# Fitting a nanobody to the helical face of a response regulator

The site on this response regulator from Acidobacteriota poses a problem of mixed chemistry. Two helices and a loop present leucines, prolines, alanines and a phenylalanine, interspersed with hydroxyl groups and charges of both signs. A binder has to cover the nonpolar surface without stranding those polar groups away from water. All structures and binding effects described here came from computation, and none was measured.

Target sequence, possibly one domain of the protein: MNEPKKVLIIDDDIDFVRAIRTLLESSGFVVQSASSGREGINLAQTSNPDLILLDVMMSERTEGFFVLQEMRRIPSLSRTPIIVVSSIYTEEPIFRVDPEAGWLPANLFLAKPIDPARLLAEVRRFTSQSADLEASGTPGKEQR

Starting nanobody (VHH): EVQLVESGGGLVQAGGSLRLSCVASGIEKFGPFMAWYRQPPGNERDWVATIVKNRIDYADSVKGRFTVSRDNAKNTLYLQMNSLEPEDTATYYCWDAKFDIWGQGTLVTVSS

In silico complex, binder last:
């Protein structure tokens, strides 16, 4: 038996947030959302989410990068998994990031438009309970 | 047991149309978040479209040519594919996020 994991979405695109909330809540997550960096930081501190989805292209092109740096300075959030979701064009729309390498203090980058099955798999991986959901239908797999 | 079954694939000339269906069994209805994917021969599976309640999003490569709809009474999800191009050749899958299940796929081949 596992407690529901909590995901915080920090993104000012209300339609995107609504869709991702539906994806995650239907899959057993508890979801909160913030539409600004300031609101997001405050909510992250009070709710201690298990994972943060952060859009770096909110009201200003670089606002989300400052939010990311701020959250990493907060002790309770310093190790919280962060998946960056973004409209920023890149040749590699999905790549893993070592947050301790210093160049991007996040764990994963996903370009919009988001592949929802990939997003769900990564959210499960980072909150997890590794591989539990990938093993659906596998004989002999059990939860203790 | 929950299963998804896609159908409606086949061989079609470029410029043609097909309608794919995805039917669920073992559940009363689809989850609220469904999607279509495709896997071109020799390549990774690509996202095609998402339907969440009344919101539908499409990959740029299919926008304007493909339309998703659903019939809740028949527990069926549809993908209408128009103006097909050889690059649309793939096995098409539906996905239900709530149950995290995929269908077996239906092959679409678009000939020039």
């Amino acid at each position: 038996m596992n407690e529901p994991k909590k995901v915080l979405i920090i993104d000012d695109d209300i339609d995107f947030v609504r869709a991702i909330r539906t994806l995650l809540e239907s899959s057993g997550f508890v979801v909160q959302s913030a539409s600004s960096g300031r609101e997001g930081i405050n909510l992250a501190q009070t709710s201690n989410p298990d994972l943060i989805l952060l859009d770096v292209m909110m009201s200003e092109r670089t606002e989300g990068f400052f939010v990311l740096q701020e959250m990493r300075r907060i002790p309770s959030l310093s190790r919280t998994p962060i998946i960056v979701v973004s409209s920023i064009y890149t040749e590699e729309p999905i790549f893993r990031v070592d947050p301790e390498a210093g160049w991007l203090p996040a764990n994963l980058f996903l370009a919009k438009p988001i592949d929802p099955a990939r997003l769900l798999a990564e959210v499960r991986r980072f909150t997890s309970q590794s591989a539990d959901l990938e093993a659906s239908g596998t004989p002999g797999k059990e939860q203790r | 047991e929950v299963q998804l079954v896609e159908s409606g694939g086949g061989l079609v000339q470029a410029g043609g149309s097909l309608r794919l269906s995805c039917v669920a069994s073992g559940i009363e209805k689809f989850g609220p978040f469904m999607a279509w994917y495709r896997q071109p021969p020799g390549n990774e599976r690509d996202w095609v479209a998402t339907i969440v309640k009344n919101r539908i999003d499409y990959a740029d490569s299919v926008k304007g040519r493909f339309t998703v709809s659903r019939d809740n009474a028949k527990n069926t999800l549809y993908l209408q594919m128009n103006s097909l191009e050889p690059e649309d050749t793939a096995t098409y899958y539906c996905w239900d996020a709530k149950f995290d299940i995929w269908g077996q796929g239906t092959l679409v081949t678009v000939s020039s």

Residues are numbered sequentially along each chain, not by an antibody scheme. Every mutation was in the binder, and each design was made from and compared with the best one so far, called the working design.

## 1. Arg55Lys

Computed binding went down sharply with Arg55Lys. In CDR2, the arginine had rested against the target's Asp15 and hydrogen-bonded to its backbone, whereas the lysine variant could not be placed reliably. Both residues are positive, so charge alone was apparently not enough, and arginine's broad, flat end may have mattered.

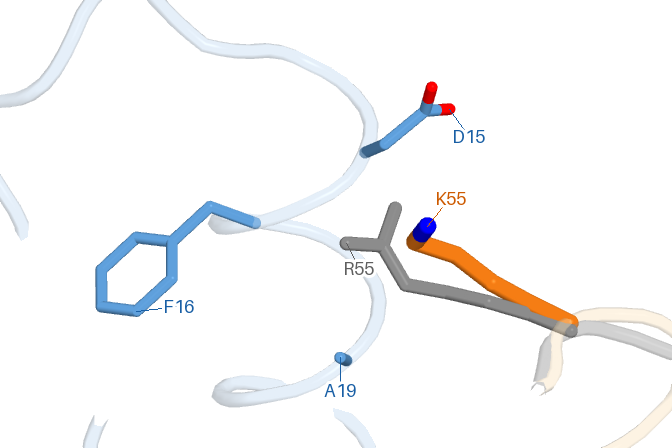
Arg55Lys beside target Asp15, Phe16 and Ala19, with the old side chain gray, the new one orange and target residues blue. Throughout, dashed lines are the polar contacts of just the one model drawn; the text counts only contacts that most of the models share.

## 2. Val52Ser

Val52Ser raised computed binding. The CDR2 valine had pressed against the target's Thr22, while serine only grazed Thr22 and Ala19. Since less contact did better, a small, polar side chain may have let the loop sit more comfortably against this helix. This became the working design.

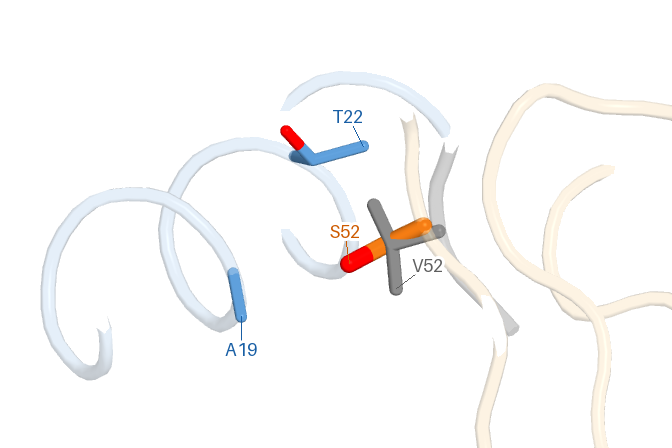
Val52Ser next to target Ala19 and Thr22.

## 3. Arg55Tyr/Phe99Tyr

With Arg55Tyr/Phe99Tyr, computed binding went up. Tyrosine at 55 gave up arginine's backbone hydrogen bond but lay across the target's Asp15, Phe16 and Ala19, a largely nonpolar patch suited to an aromatic ring. Position 99, in CDR3, had no lasting target contact before or after. The contacts pointed to Tyr55, although the mutations were not separated. Both were carried forward.

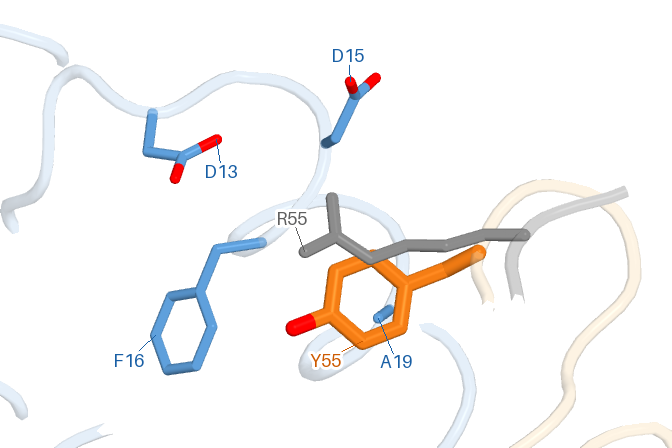
Arg55Tyr among target Asp13, Asp15, Phe16 and Ala19.

## 4. Trp95Tyr/Ala97Lys

A large drop in computed binding followed Trp95Tyr/Ala97Lys, and the model found no dependable arrangement of the two proteins. In CDR3, Trp95 had covered the target's Leu23, Pro116, Ala117 and Leu120, while Ala97 had brushed Leu23, Ser27 and Leu120. A smaller ring could have left this hydrophobic patch underfilled, and lysine could have brought an unwelcome charge to its edge.

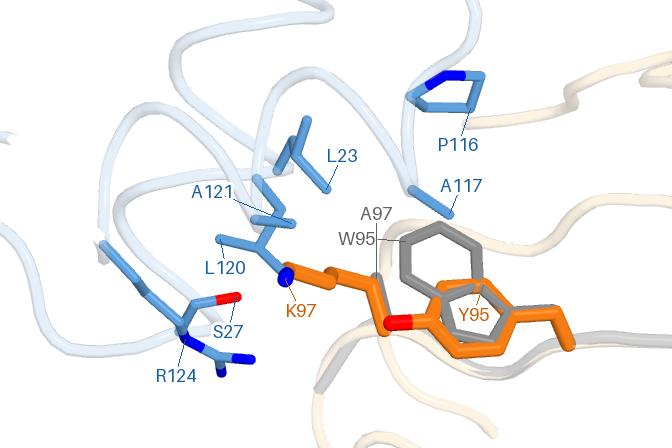
Trp95Tyr/Ala97Lys laid onto the earlier pose, near target Leu23, Ser27, Pro116, Ala117 and Leu120.

## 5. Thr50Ile/Asp57Gln

Thr50Ile/Asp57Gln left computed binding essentially unchanged. In CDR2, isoleucine made firm contact with the target's Pro116, which threonine had only skimmed, and glutamine stayed as loosely associated with Pro113 as aspartate had been. The binder's Asp46 also came near the target's Asp115, so repulsion may have offset the added packing. Neither mutation was kept.

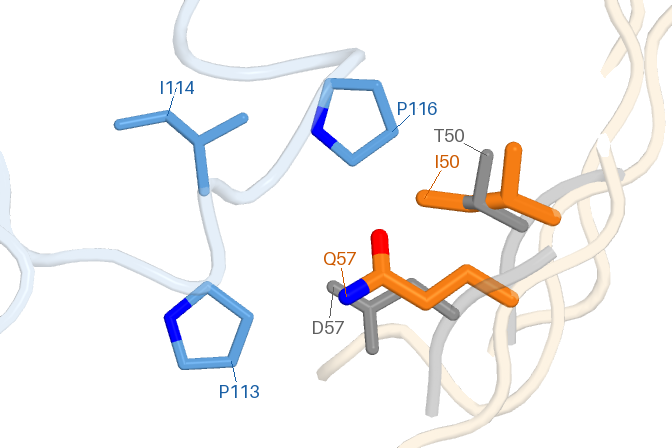
Thr50Ile/Asp57Gln alongside target Pro113, Ile114 and Pro116.

## 6. Ser52Leu/Tyr55Arg

Computed binding fell steeply for Ser52Leu/Tyr55Arg, which yielded no trustworthy pose. The pair put bulk where serine had lightly touched the target's Thr22 and removed the ring from Asp15, Phe16 and Ala19. Arginine had been workable in the starting design, which cast suspicion on crowding by leucine, though both changes may have contributed.

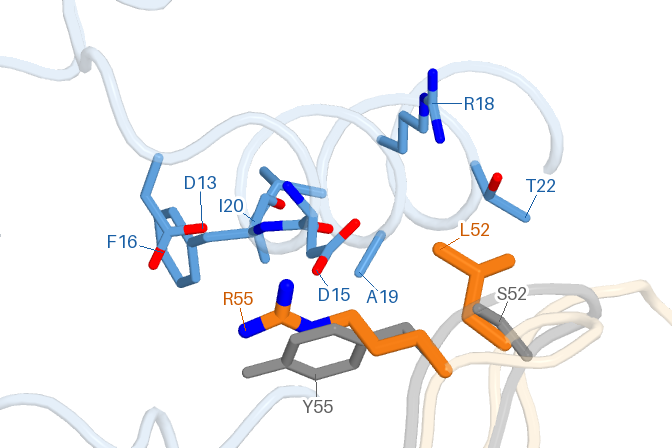
Ser52Leu/Tyr55Arg superimposed on the earlier pose, with target Asp15, Phe16, Ala19 and Thr22.

## 7. Asp100Trp

On its own, Asp100Trp sent computed binding far down. The CDR3 aspartate had formed a salt bridge with the target's Arg124, and with tryptophan the binder's position became uncertain. Losing the charge pair was a likely cause, although the bulk of the indole may also have interfered.

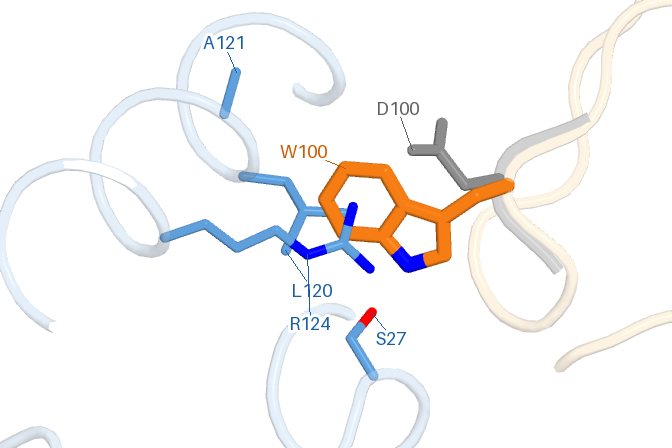
Asp100Trp overlaid on the earlier pose, near target Ser27, Leu120, Ala121 and Arg124.

## 8. Tyr55Phe/Asp100Leu

Tyr55Phe/Asp100Leu lowered computed binding greatly, leaving no credible model of the complex. Phenylalanine retained the ring that had faced the target's Asp15, Phe16 and Ala19, dropping only the hydroxyl. Leucine, though much closer to aspartate in size than tryptophan, could not pair with Arg124. This strengthened the case for a negative charge at 100 and left the value of the hydroxyl unresolved.

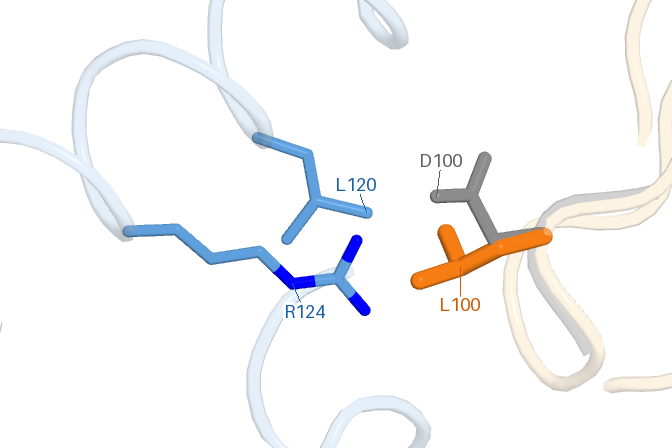
Asp100Leu laid onto the earlier pose, beside target Leu120 and Arg124.

## 9. Phe33Leu/Tyr58Glu

Computed binding went down with Phe33Leu/Tyr58Glu. The CDR1 phenylalanine had spanned the target's Ala19, Thr22, Leu23 and Pro116, but leucine reached only Leu23 and Pro116. In CDR2, position 58 merely grazed Pro113 as either residue. Reduced coverage of the helix was the more visible explanation, though the new charge at 58 could also have cost something.

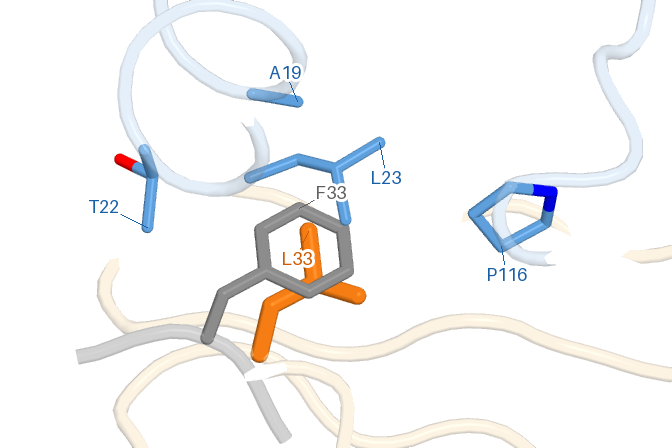
Phe33Leu facing target Ala19, Thr22, Leu23 and Pro116.

## 10. Ala97Glu/Lys98His

The CDR3 pair Ala97Glu/Lys98His reduced computed binding. Both original residues had touched the target only lightly. Glutamate now leaned on its Leu23 and Leu120 and hydrogen-bonded to Ser26 and Ser27, while histidine bonded to the side chain and backbone of Ser26. Elsewhere, binder Trp47 gained contact with target Ile114, and binder Pro32 lost Ser26. The added bonds may not have repaid the cost of drawing a carboxylate out of water beside leucines.

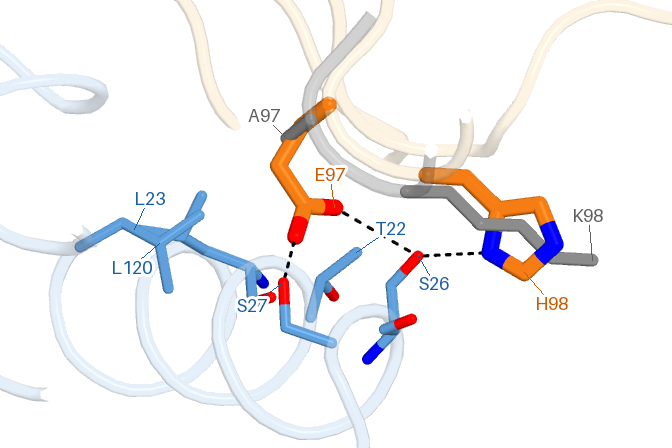
Ala97Glu/Lys98His near target Leu23, Ser26, Ser27 and Leu120.

## 11. Phe33Met/Asp100Ala

For Phe33Met/Asp100Ala, computed binding went down heavily and no reliable pose emerged. A flexible chain replaced the ring that had covered the target's Ala19, Thr22, Leu23 and Pro116, and alanine removed the partner of Arg124. Small, medium and large neutral residues at 100 had now all accompanied large losses, consistent with a need for the salt bridge. Methionine's share could not be separated.

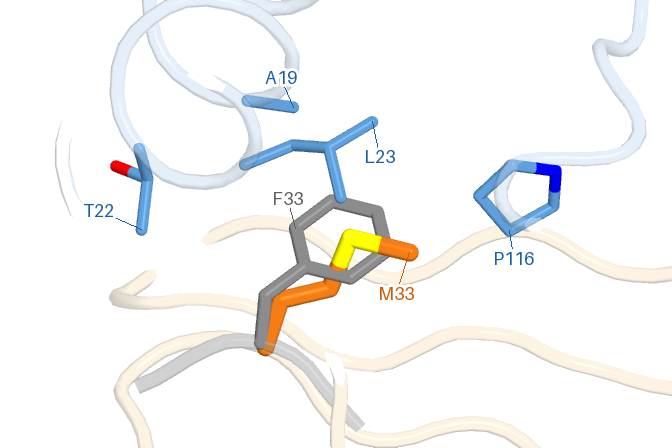
Phe33Met superimposed on the earlier pose, with target Ala19, Thr22, Leu23 and Pro116.

## 12. Trp95Leu

The single mutation Trp95Leu cut computed binding drastically, and the binder no longer had a well-defined position. Leucine preserved the hydrophobic character, so the loss suggested that tryptophan's size and flat shape mattered. An indole could stretch from the target's Leu23 on one helix to Pro116, Ala117 and Leu120 on the other, which a short branched chain probably could not.

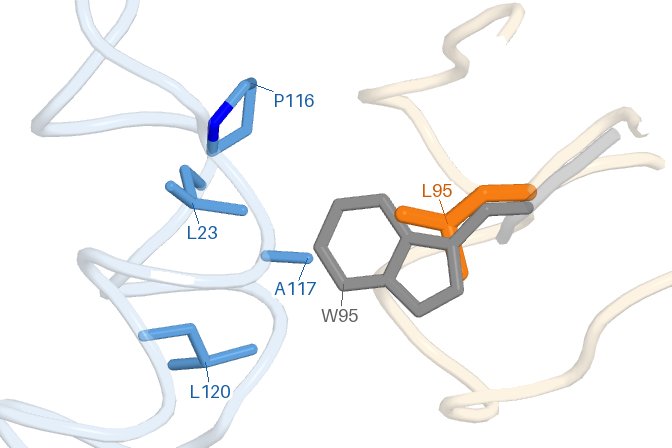
Trp95Leu with target Leu23, Pro116, Ala117 and Leu120.

## 13. Ser52Asn/Asn54His

Ser52Asn/Asn54His brought computed binding down. Asparagine at 52 restored close contact with the target's Thr22, while histidine at 54, also in CDR2, lost a faint contact with Arg18. As with valine, a larger residue against Thr22 fared worse than serine, hinting that size mattered more than polarity, though histidine may have shared the blame.

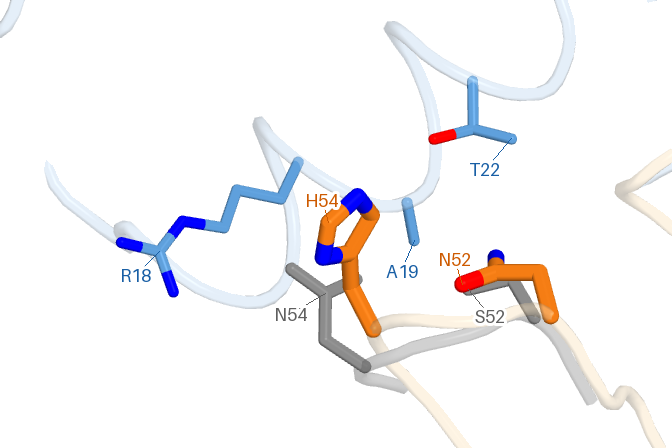
Ser52Asn/Asn54His beside target Arg18, Ala19 and Thr22.

## 14. Asn54Ser/Tyr55Arg

Computed binding declined with Asn54Ser/Tyr55Arg. Where asparagine had only brushed the target's Arg18, serine sat against it and hydrogen-bonded to the backbone of Asp15 and Ala19. Arginine kept tyrosine's contacts with Asp15, Phe16 and Ala19 and added a salt bridge to Asp13. These richer contacts did not explain the decline. Possibly a neutral ring suited the patch better than a charged, flexible chain.

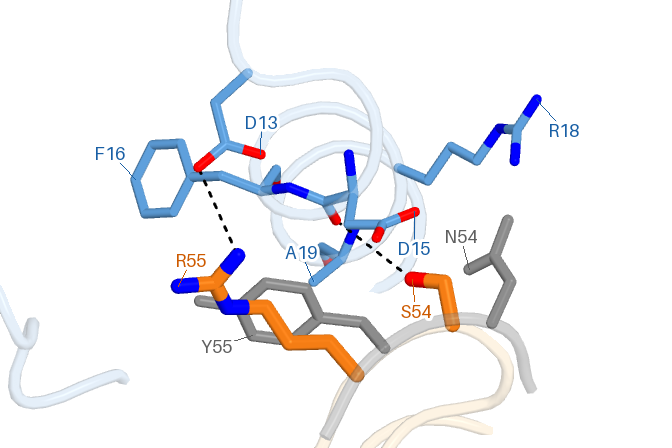
Asn54Ser/Tyr55Arg among target Asp13, Asp15, Phe16, Arg18 and Ala19.

## 15. Lys53His/Trp95Leu

Lys53His/Trp95Leu produced a large fall in computed binding. The pose shifted, and leucine at 95 held none of tryptophan's contacts with the target's Leu23, Pro116, Ala117 and Leu120. In CDR2, histidine met Thr22 where lysine had made no lasting contact, while binder Pro32 left Ser26. Trp95Leu had been damaging alone, and the histidine evidently did not compensate.

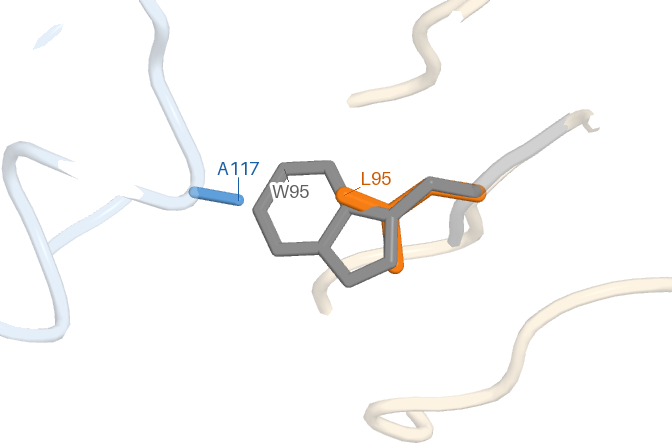
Trp95Leu near target Ala117, with the old binder laid onto the new pose.

## 16. Lys53Gly/Asp57Ser

Computed binding went up with Lys53Gly/Asp57Ser. The mutated positions did not show why: 53 still had no persistent target contact, and 57 still only skimmed the target's Pro113. Elsewhere, binder Trp47 gained Ile114, and binder Lys98 settled against Ser26 as Pro32 left it. Smaller, uncharged residues may have let CDR2 relax and the binder reseat slightly. Both mutations entered the working design.

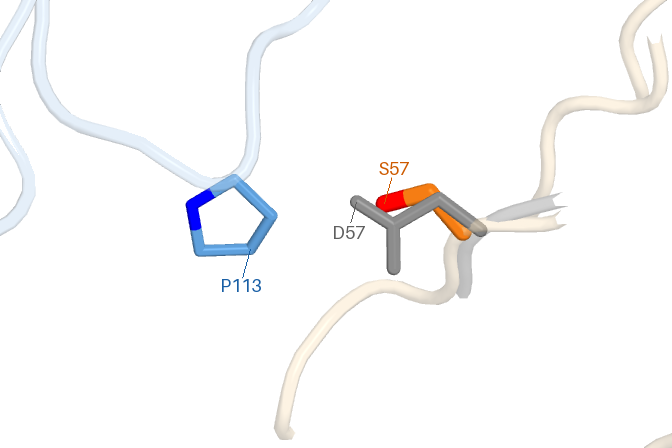
Asp57Ser next to target Pro113.

## 17. Phe33Leu/Thr50Asn

Under Phe33Leu/Thr50Asn, computed binding dropped a long way. Phenylalanine had contacted the target's Ala19, Leu23 and Pro116, and leucine kept only Pro116. Asparagine moved closer to Pro116 than threonine had been, setting a polar amide against a nonpolar ring. Binder Trp95 also lost Leu23, suggesting that Phe33 had helped support the neighboring hydrophobic contacts.

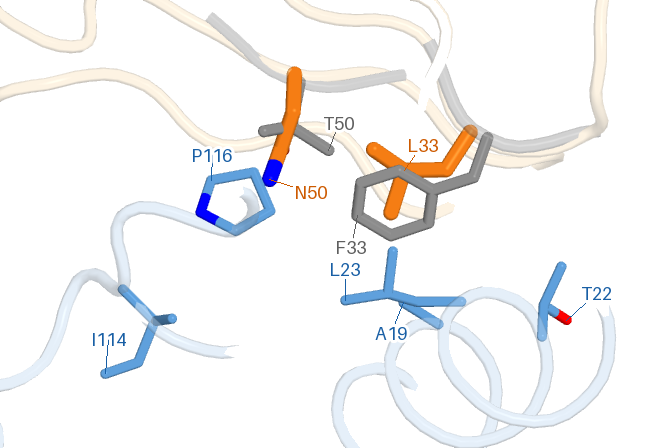
Phe33Leu/Thr50Asn with target Ala19, Thr22, Leu23, Ile114 and Pro116.

## 18. Ser52Tyr/Trp95Tyr

Ser52Tyr/Trp95Tyr drove computed binding sharply down. Tyrosine at 52 turned serine's light touch into close contact with the target's Arg18, Ala19 and Thr22, including a hydrogen bond to Thr22. Tyrosine at 95, however, retained only a glancing contact with Leu120, and binder Lys98 lost Ser26. Gains at the rim apparently could not replace tryptophan's coverage of the center, and bulk at 52 may itself have hindered seating.

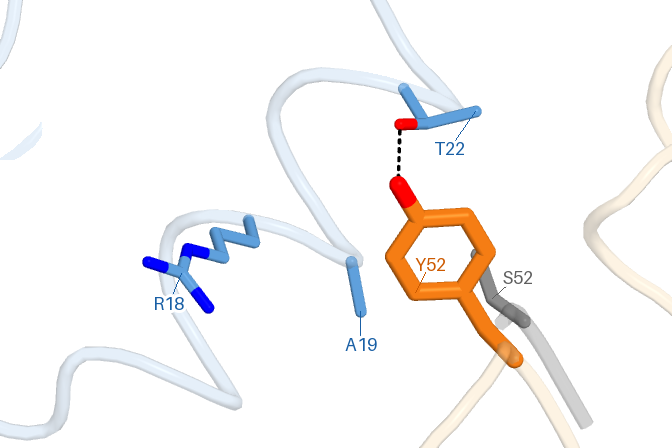
Ser52Tyr against target Arg18, Ala19 and Thr22.

## What this target wants from a binder

The best design overall was design 16, carrying Val52Ser/Lys53Gly/Arg55Tyr/Asp57Ser/Phe99Tyr. Its computed binding was far above that of the starting nanobody, and its interface was predicted with confidence.

Final sequence: EVQLVESGGGLVQAGGSLRLSCVASGIEKFGPFMAWYRQPPGNERDWVATISGNYISYADSVKGRFTVSRDNAKNTLYLQMNSLEPEDTATYYCWDAKYDIWGQGTLVTVSS

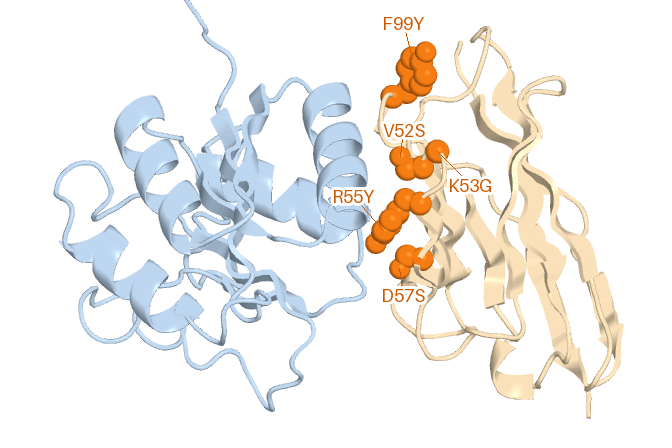
The final complex, with the target pale blue, the binder pale orange and side chains that differ from the start as orange spheres.

The predictions favored broad aromatic side chains over the target's nonpolar surface: Trp95 across Leu23, Pro116, Ala117 and Leu120, Phe33 across Ala19, Leu23 and Pro116, and Tyr55 over Asp15, Phe16 and Ala19. At the edge, they favored a negative charge, Asp100, opposite the target's Arg124. Support was firmest for Trp95 and Asp100, where single mutations caused large losses.

The binder's framework supplied much of the remaining interface. Tyr37 hydrogen-bonded to the target's Asp115 and the backbone of Ala117, Trp47 lay along Pro113 to Pro116, and Trp102 rested on Ala117. In the loops, binder Pro32 met Thr22 and Lys98 met Ser26. The framework contacts were never mutated, so their importance was inferred from the model alone.

Near the target's Thr22, the predictions favored a small serine at binder position 52, and the combination of Gly53 and Ser57 also helped. They argued against shrinking the rings at 33 and 95, neutralizing 100, enlarging 52 and, more tentatively, placing a charge at 97 beside the target's leucines. Extra hydrogen bonds or salt bridges around the rim did not by themselves signal better predicted binding.